The binder covers a surface of a bacterial DUF2442 domain-containing protein where helices, loops and a short stretch of strand meet. Hydrophobic side chains, including leucine, methionine and tryptophan, lie there alongside several acidic ones.

Target sequence: MDVLHVSVLPDFILRLDYANGEQRQFDMKPLLQMSPWNRIAAPERFEKAYIDYGTVVWPGNIDIAPETLYADSIPLPRPSGQRVSA

The binder is a 118-residue nanobody, starting from this sequence: EVQLVESGGGLVQPGGSLTLSCAASGFTISTYMMAWYRQAPGKKRELVAGVYRAGMTFYMDSVKGRFTISRDNAKNSVYLQMNSLRAEDTAVYYCAAINMITSEIDYWGQGTLVTVSS

In silico complex, binder last:
């Protein structure tokens, strides 16, 4: 399952938009004490996440297995209340 | 009744090997990230190794290349193969089940003691 977009949420959480329309989040905190992900444990480095080859990548060729990113993420509820009132 | 029960601990010489087992009952491990923690006397409990549901593994740097975590969902069990053991690996080892929705540990085992000594 390919990730189309990633954004960084507080507390080292990734927000993921998938090609099948799913939105999910993945908690990177368990990995941040471990090589190689400890090299992105600073917020200014973590926020540089981008998509390449269907998964999340950081500068320095640090990535995460795409099957794990999908299987071990949790679904996000879509925002309800579509109105932008006011 | 929900339990995680560790086994396989014991006394081993430096350079030796042990295999720890963790058997789950009362729940299935298939929906959890599974991990091993350890606590040496006078130290905080620390994460040693983990395995995600999809099989990706991770290790603390000091054990990488020496320890291998694995899971067998059909046997509802998790294993830690420990090779090239050192004195600093002496600790009580705990199996843990991490809830992927809450990011909290739902279940702990009671621990198994590993002592590395000549």
């Amino acid at each position: 399952m390919d990730v189309l977009h990633v954004s960084v949420l507080p507390d080292f959480i990734l927000r993921l938009d998938y090609a099948n329309g799913e939105q999910r989040q993945f908690d990177m905190k368990p990995l941040l004490q471990m090589s190689p992900w400890n090299r992105i444990a600073a917020p200014e480095r973590f926020e540089k996440a981008y998509i390449d080859y269907g998964t999340v990548v950081w500068p320095g060729n640090i990535d995460i297995a795409p099957e794990t990113l999908y299987a071990d993420s949790i679904p996000l509820p879509r925002p309800s209340g579509q109105r932008v009132s006011a | 009744e929900v339990q995680l029960v560790e086994s396989g601990g014991g006394l081993v010489q430096p350079g030796g090997s042990l295999t720890l087992s963790c058997a789950a009952s009362g729940f299935t491990i298939s929906t959890y990230m599974m991990a091993w923690y350890r606590q040496a006397p006078g130290k905080k409990r620390e994460l040693v190794a983990g395995v995600y549901r999809a099989g990706m593994t991770f290790y603390m740097d000091s054990v990488k290349g020496r320890f291998t975590i694995s899971r067998d969902n059909a046997k509802n069990s998790v294993y830690l193969q420990m090779n090239s053991l050192r004195a600093e690996d002496t600790a009580v080892y705990y199996c843990a089940a991490i809830n992927m929705i809450t990011s909290e540990i739902d279940y702990w085992g009671q621990g198994t003691l590993v002592t590395v000594s000549s």

Every structure and effect on binding described here is computed by a prediction model, and none is measured. Residues are numbered sequentially along each chain, without an antibody numbering scheme. Each mutant is made from and compared with the best design so far, called the reference.

## Mutant 1: A54Y

All told, the A54Y mutant is predicted to bind far more weakly. In the reference, CDR2 residue Ala54 rests against the target's Glu67 and Thr68, and its backbone hydrogen-bonds to target Asp72. The mutant has no reliable bound pose. A tyrosine ring may simply be too large so close to the target's helix.

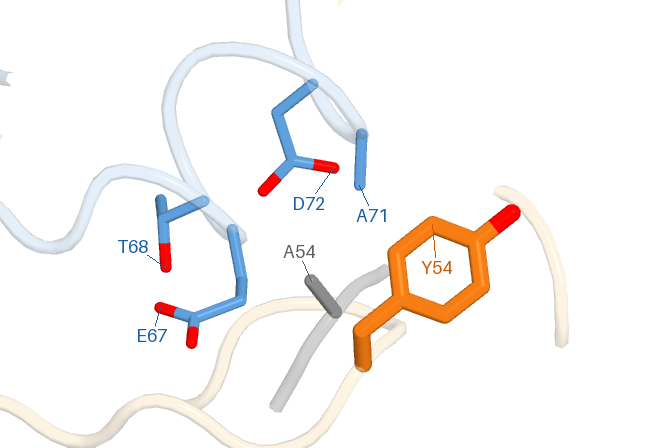
A54Y, with the old side chain in gray, the new in orange, and target residues Glu67, Thr68, Ala71 and Asp72 in blue. In every panel, a dashed line is a polar contact in that particular model; the discussion ignores those that don't recur across predictions.

## Mutant 2: Y52M and S103V

Between the reference and the Y52M/S103V mutant, the better predicted binder is the reference. Binder Tyr52 lies against target Phe26, Leu31, Thr68 and Asp72, while Ser103 in CDR3 hydrogen-bonds to target Asp27. The mutations remove an aromatic ring and both hydroxyls, but the resulting pose is uncertain, and neither can be blamed individually.

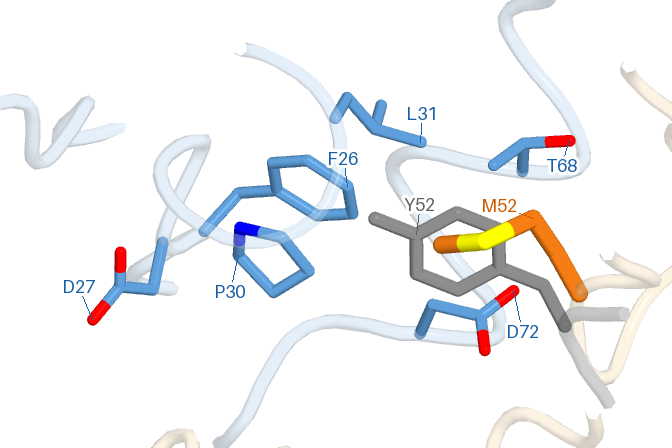
Y52M among target residues Phe26, Leu31, Thr68 and Asp72.

## Mutant 3: Y52Q and A54L

Versus the reference, Y52Q with A54L is predicted to bind far worse. No dependable pose emerges. Glutamine puts a polar amide where binder Tyr52 meets target Phe26 and Leu31, and leucine adds bulk beside target Glu67 and Thr68. Either could be costly, and the starting design remains the reference.

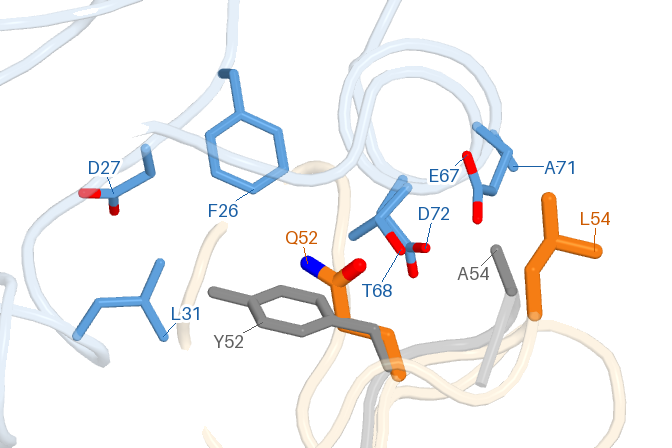
Y52Q and A54L, overlaid on the reference pose, near target Phe26, Leu31, Glu67 and Thr68.

## Mutant 4: Y52M, F58G and M100L

As I read the prediction, combining Y52M, F58G and M100L is a large gain for binding. Binder Met52 keeps the tyrosine's partners, and Leu100 still meets target Asp72. Whereas binder Phe58 presses against target Leu31 and Met34, Gly58 only grazes target Met34, Ser35 and Trp37.

Nearby contacts rearrange. Binder Tyr59 gains a backbone-to-backbone hydrogen bond with target Ser35, and binder Met60 reaches target Gln33. The binder's Asp61 loses its bonds to that serine, while its Lys64 switches from the serine's backbone to the side chain. Removing the ring at 58 plausibly lets the backbones approach, although no mutation is isolated here. All three carry forward in the new reference.

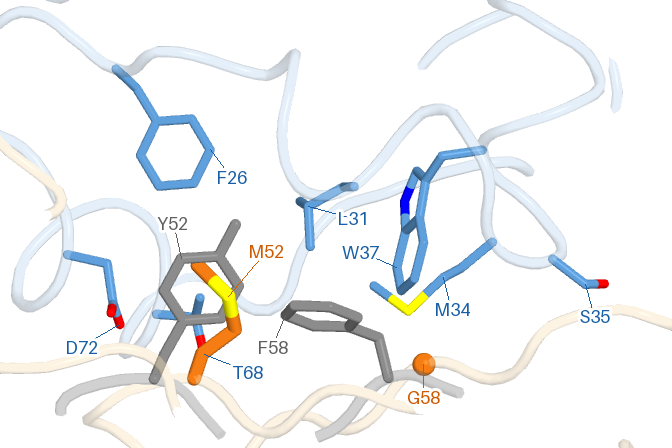
Y52M and F58G with target Phe26, Leu31, Met34, Ser35, Trp37, Thr68 and Asp72.

## Mutant 5: T57M, G58Y and L100N

In this model, T57M, G58Y and L100N appear to leave the nanobody far worse at binding. Binder Thr57 and Gly58 only brush the target around Trp37, while binder Leu100 contacts target Asp72. The mutant cannot be placed with confidence. Tyrosine may obstruct the close backbone approach, or asparagine may be a poor substitute for leucine's packing.

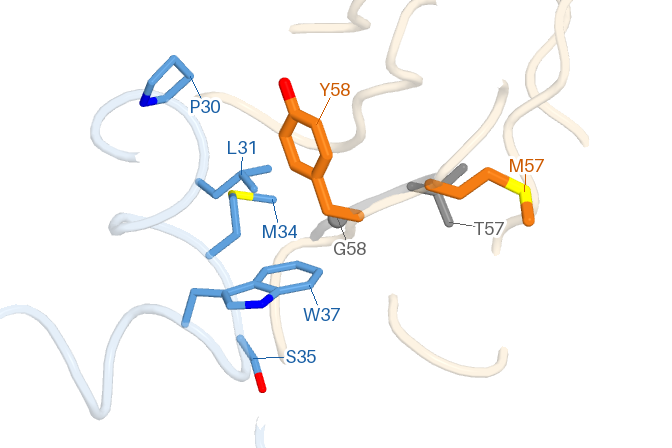
G58Y and T57M near target Leu31, Met34, Ser35 and Trp37.

## Mutant 6: R53N, G58L and S103L

Modeled here are R53N, G58L and S103L, which together appear to impair binding severely. Binder Arg53 hydrogen-bonds to the backbone of target Ala71 and lies against target Asp72, and the shorter asparagine may not reach. The leucines add bulk at binder position 58 and remove the hydroxyl that bonds to target Asp27. Without a trustworthy pose, the cause stays open.

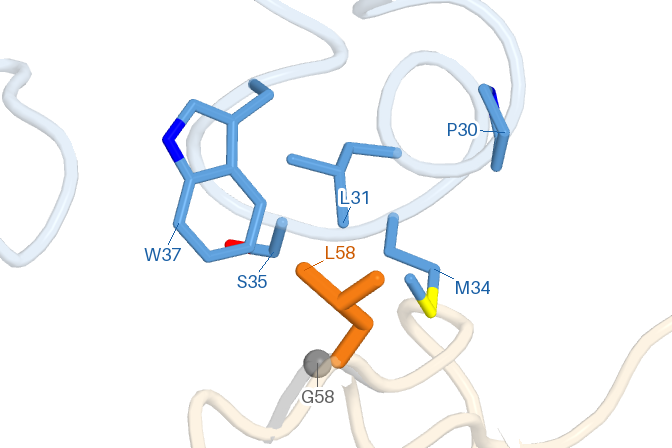
G58L, overlaid on the reference pose, beside target Leu31, Met34, Ser35 and Trp37.

## Mutant 7: A54N and M56I

Overall, the A54N/M56I mutant is expected to bind much more weakly. Binder Met56 nestles among target Leu31, Trp37, Ile64, Ala65 and Thr68, a largely hydrophobic patch. The new contacts are uncertain, but the result resembles mutants 1 and 3, again suggesting little spare room at binder position 54.

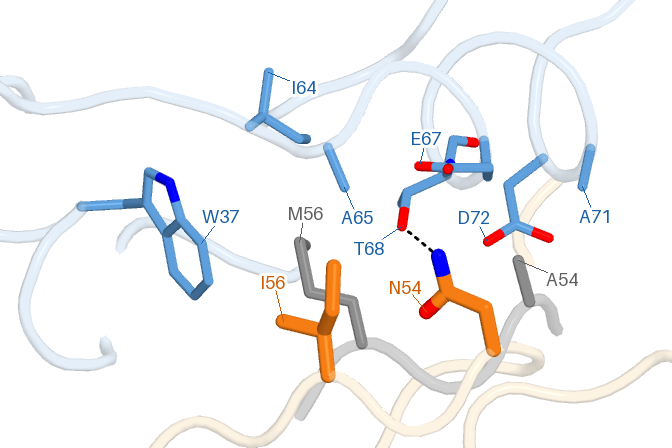
M56I and A54N with target Trp37, Ile64, Glu67, Thr68 and Asp72.

## Mutant 8: G50Y and Y59R

Of the reference and the G50Y/Y59R mutant, the better computed binder is the reference, by far. Binder Gly50 sits just within reach of target Met34, so a ring there may crowd the interface. Binder Tyr59 bonds to target Ser35 through its backbone, which arginine could also do in principle. The model offers no firm pose to separate these effects.

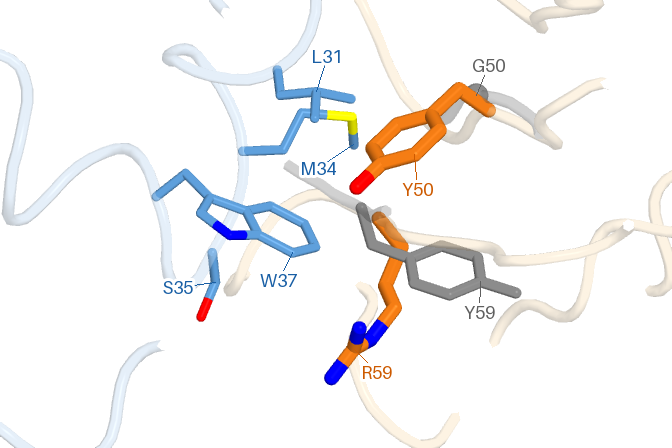
G50Y and Y59R near target Leu31, Met34, Ser35 and Trp37.

## Mutant 9: R53H, G58Y and Y59M

Against the reference, the combination of R53H, G58Y and Y59M is predicted to bind far worse. It alters the binder residues that hydrogen-bond to target Ala71, Asp72 and Ser35, and returns a ring to position 58. The pose is unreliable, so crowding and loss of the arginine's reach are only possible explanations.

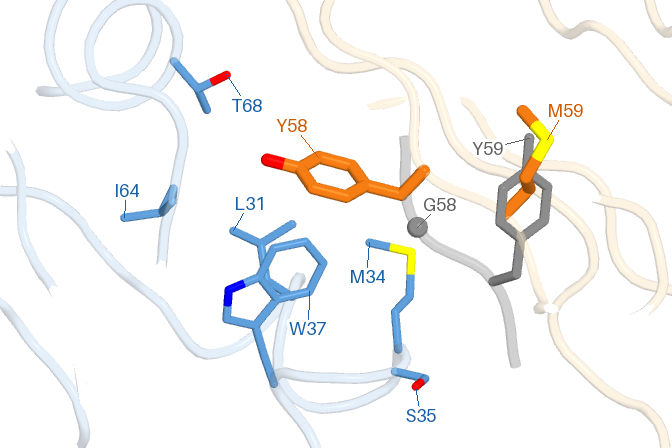
G58Y and Y59M beside target Leu31, Met34, Ser35 and Trp37.

## Mutant 10: M56I

The way I see it, M56I is a non-event for predicted binding. Binder Ile56 retains target Leu31, Trp37, Ile64 and Thr68, trades Ala65 for Phe26 and Asp72, and bonds to that aspartate through its own backbone.

Elsewhere, binder Arg53 gains a bond to the backbone of target Asp72. Binder Ala54 shifts from target Glu67 toward Ala71 and Asp72, and binder Met52 loses target Thr68 and Asp72. Gains and losses seem to cancel, and the reference keeps Met56.

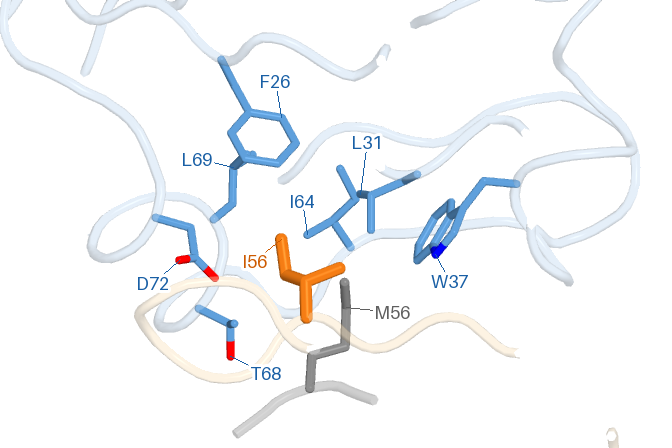
M56I among target Phe26, Leu31, Trp37, Ile64, Thr68 and Asp72.

## Mutant 11: M56S and I101A

In the model, M56S and I101A appear to make the nanobody a worse binder. Its Ser56 hydrogen-bonds to target Thr68 but gives up methionine's other partners, and binder Met60 loses target Met34. Binder position 101 only skims target Ile74 before and after. The likelier cause is therefore at 56, where a hydrogen bond may not repay the lost hydrophobic burial.

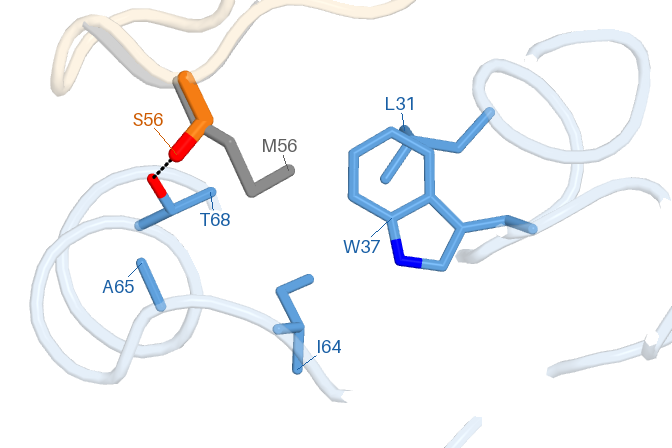
M56S facing target Leu31, Trp37, Ile64, Ala65 and Thr68.

## Mutant 12: G50R and G58N

This time G50R and G58N are modeled, and they appear to weaken binding greatly. Both binder glycines lie near target Met34, and no convincing pose is found once they are replaced. Larger polar side chains may lack room there, or shed water without finding compensating partners.

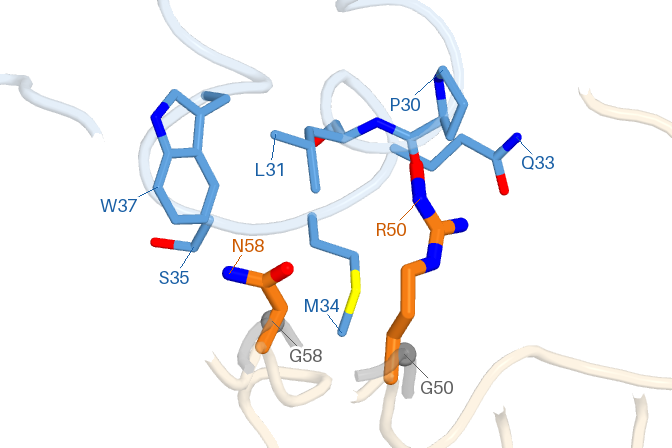
G58N and G50R near target Leu31, Gln33, Met34, Ser35 and Trp37.

## Mutant 13: T57M and L100M

All told, the T57M/L100M mutant is predicted to bind more strongly. Restoring binder Met100 keeps the contact with target Asp72 and adds target Pro30. Binder Met57, like the threonine, hardly meets target Trp37, and binder Ala54 loses target Thr68. Methionine's longer reach at 100 is a plausible explanation, though the mutations are not tested separately. Both enter the reference.

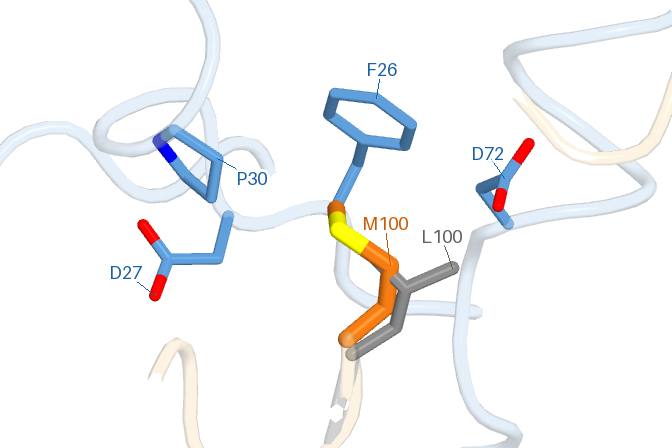
L100M with target Phe26, Asp27, Pro30 and Asp72.

## Mutant 14: S103V

Of the reference and the S103V mutant, the better predicted binder is the mutant. Binder Ser103 hydrogen-bonds to target Asp27 and touches target Pro30, whereas valine packs against both without the bond. Water competes for surface hydrogen bonds, so nonpolar contact with the proline ring may be worth more. Val103 is carried forward.

Notice that Y52M and S103V, unfavorable together in mutant 2, now both belong to the reference. Their effect seems to depend on the surrounding sequence.

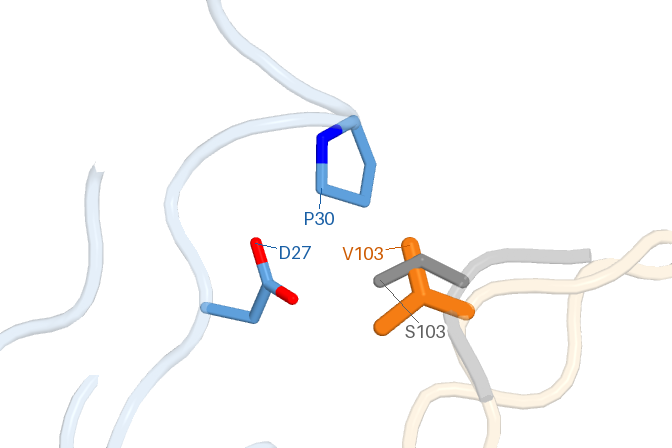
S103V beside target Asp27 and Pro30.

## Mutant 15: M52N, M57V and I101W

Versus the reference, M52N with M57V and I101W is computed to bind far worse. Binder Asn52 hydrogen-bonds to target Thr68 and Asp72 but loses methionine's contact with target Leu31. Binder Val57 stays marginal at target Trp37, while binder Trp101 keeps target Ile74 and adds Pro75.

The binder's Met33 and Leu47 gain contacts, but its Ala54, Met56 and Met60 lose target Glu67, Ile64 and Gln33, respectively. The additions apparently cannot offset poorer packing around CDR2.

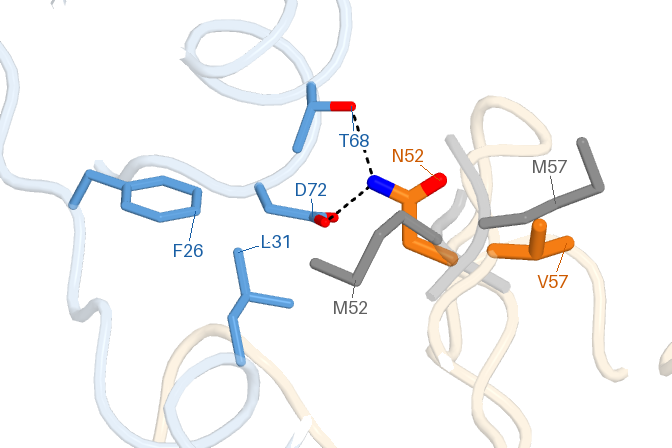
M52N and M57V with target Phe26, Leu31, Thr68 and Asp72.

## Mutant 16: M56I

On my reading, M56I in the current reference is a large loss for predicted binding. Isoleucine keeps target Trp37 and Ala65 but loses Leu31, Ile64 and Thr68, although binder Ala54 regains that threonine. The same mutation is neutral in mutant 10, before T57M, L100M and S103V. Perhaps the shorter, branched side chain needs an adjustment of the loop that this background disfavors.

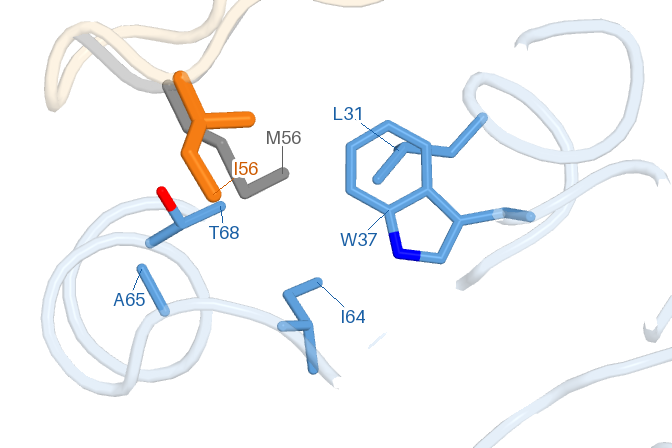
M56I with target Leu31, Trp37, Ile64, Ala65 and Thr68.

## What this target wants from a binder

The best design overall is mutant 14, predicted to bind far better than the start, with a confidently modeled interface. Its net mutations are Y52M, T57M, F58G and S103V.

Final sequence: EVQLVESGGGLVQPGGSLTLSCAASGFTISTYMMAWYRQAPGKKRELVAGVMRAGMMGYMDSVKGRFTISRDNAKNSVYLQMNSLRAEDTAVYYCAAINMITVEIDYWGQGTLVTVSS

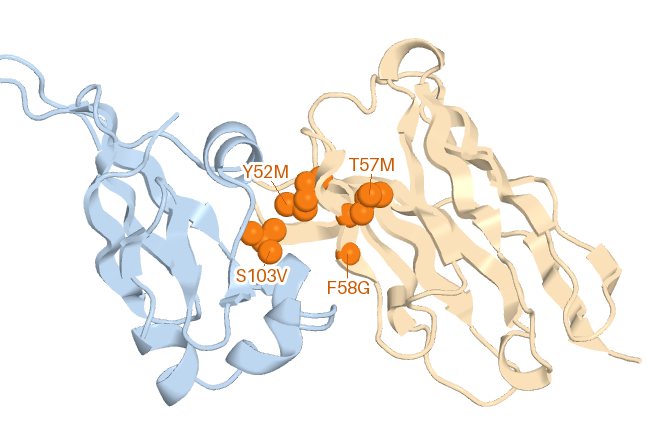
The final complex, with the target pale blue, the binder pale orange, and side chains that differ from the start as orange spheres.

The predictions favor flexible hydrophobic side chains in CDR2. Binder Met52 meets target Leu31, Thr68 and Asp72, and binder Met56 fills the patch around target Trp37 and Ile64. Beside them, binder Arg53 hydrogen-bonds to target Ala71 and Asp72, though it is never varied alone. In CDR3, they favor nonpolar Met100 and Val103 against target Pro30, with binder Ile101 on target Ile74.

They also favor keeping the binder's Gly50, Ala54 and Gly58 small. Glycine at 58 accompanies the backbone bond from binder Tyr59 to target Ser35, in a region also held by framework residues Leu47, Met60, Asp61 and Lys64. Every mutant that enlarges one of these small residues fares far worse, although only position 54 is tested by itself. On these predictions, avoid bulk at those sites and polar replacements at 52 and 56, and recheck any tolerated mutation when the surrounding sequence changes.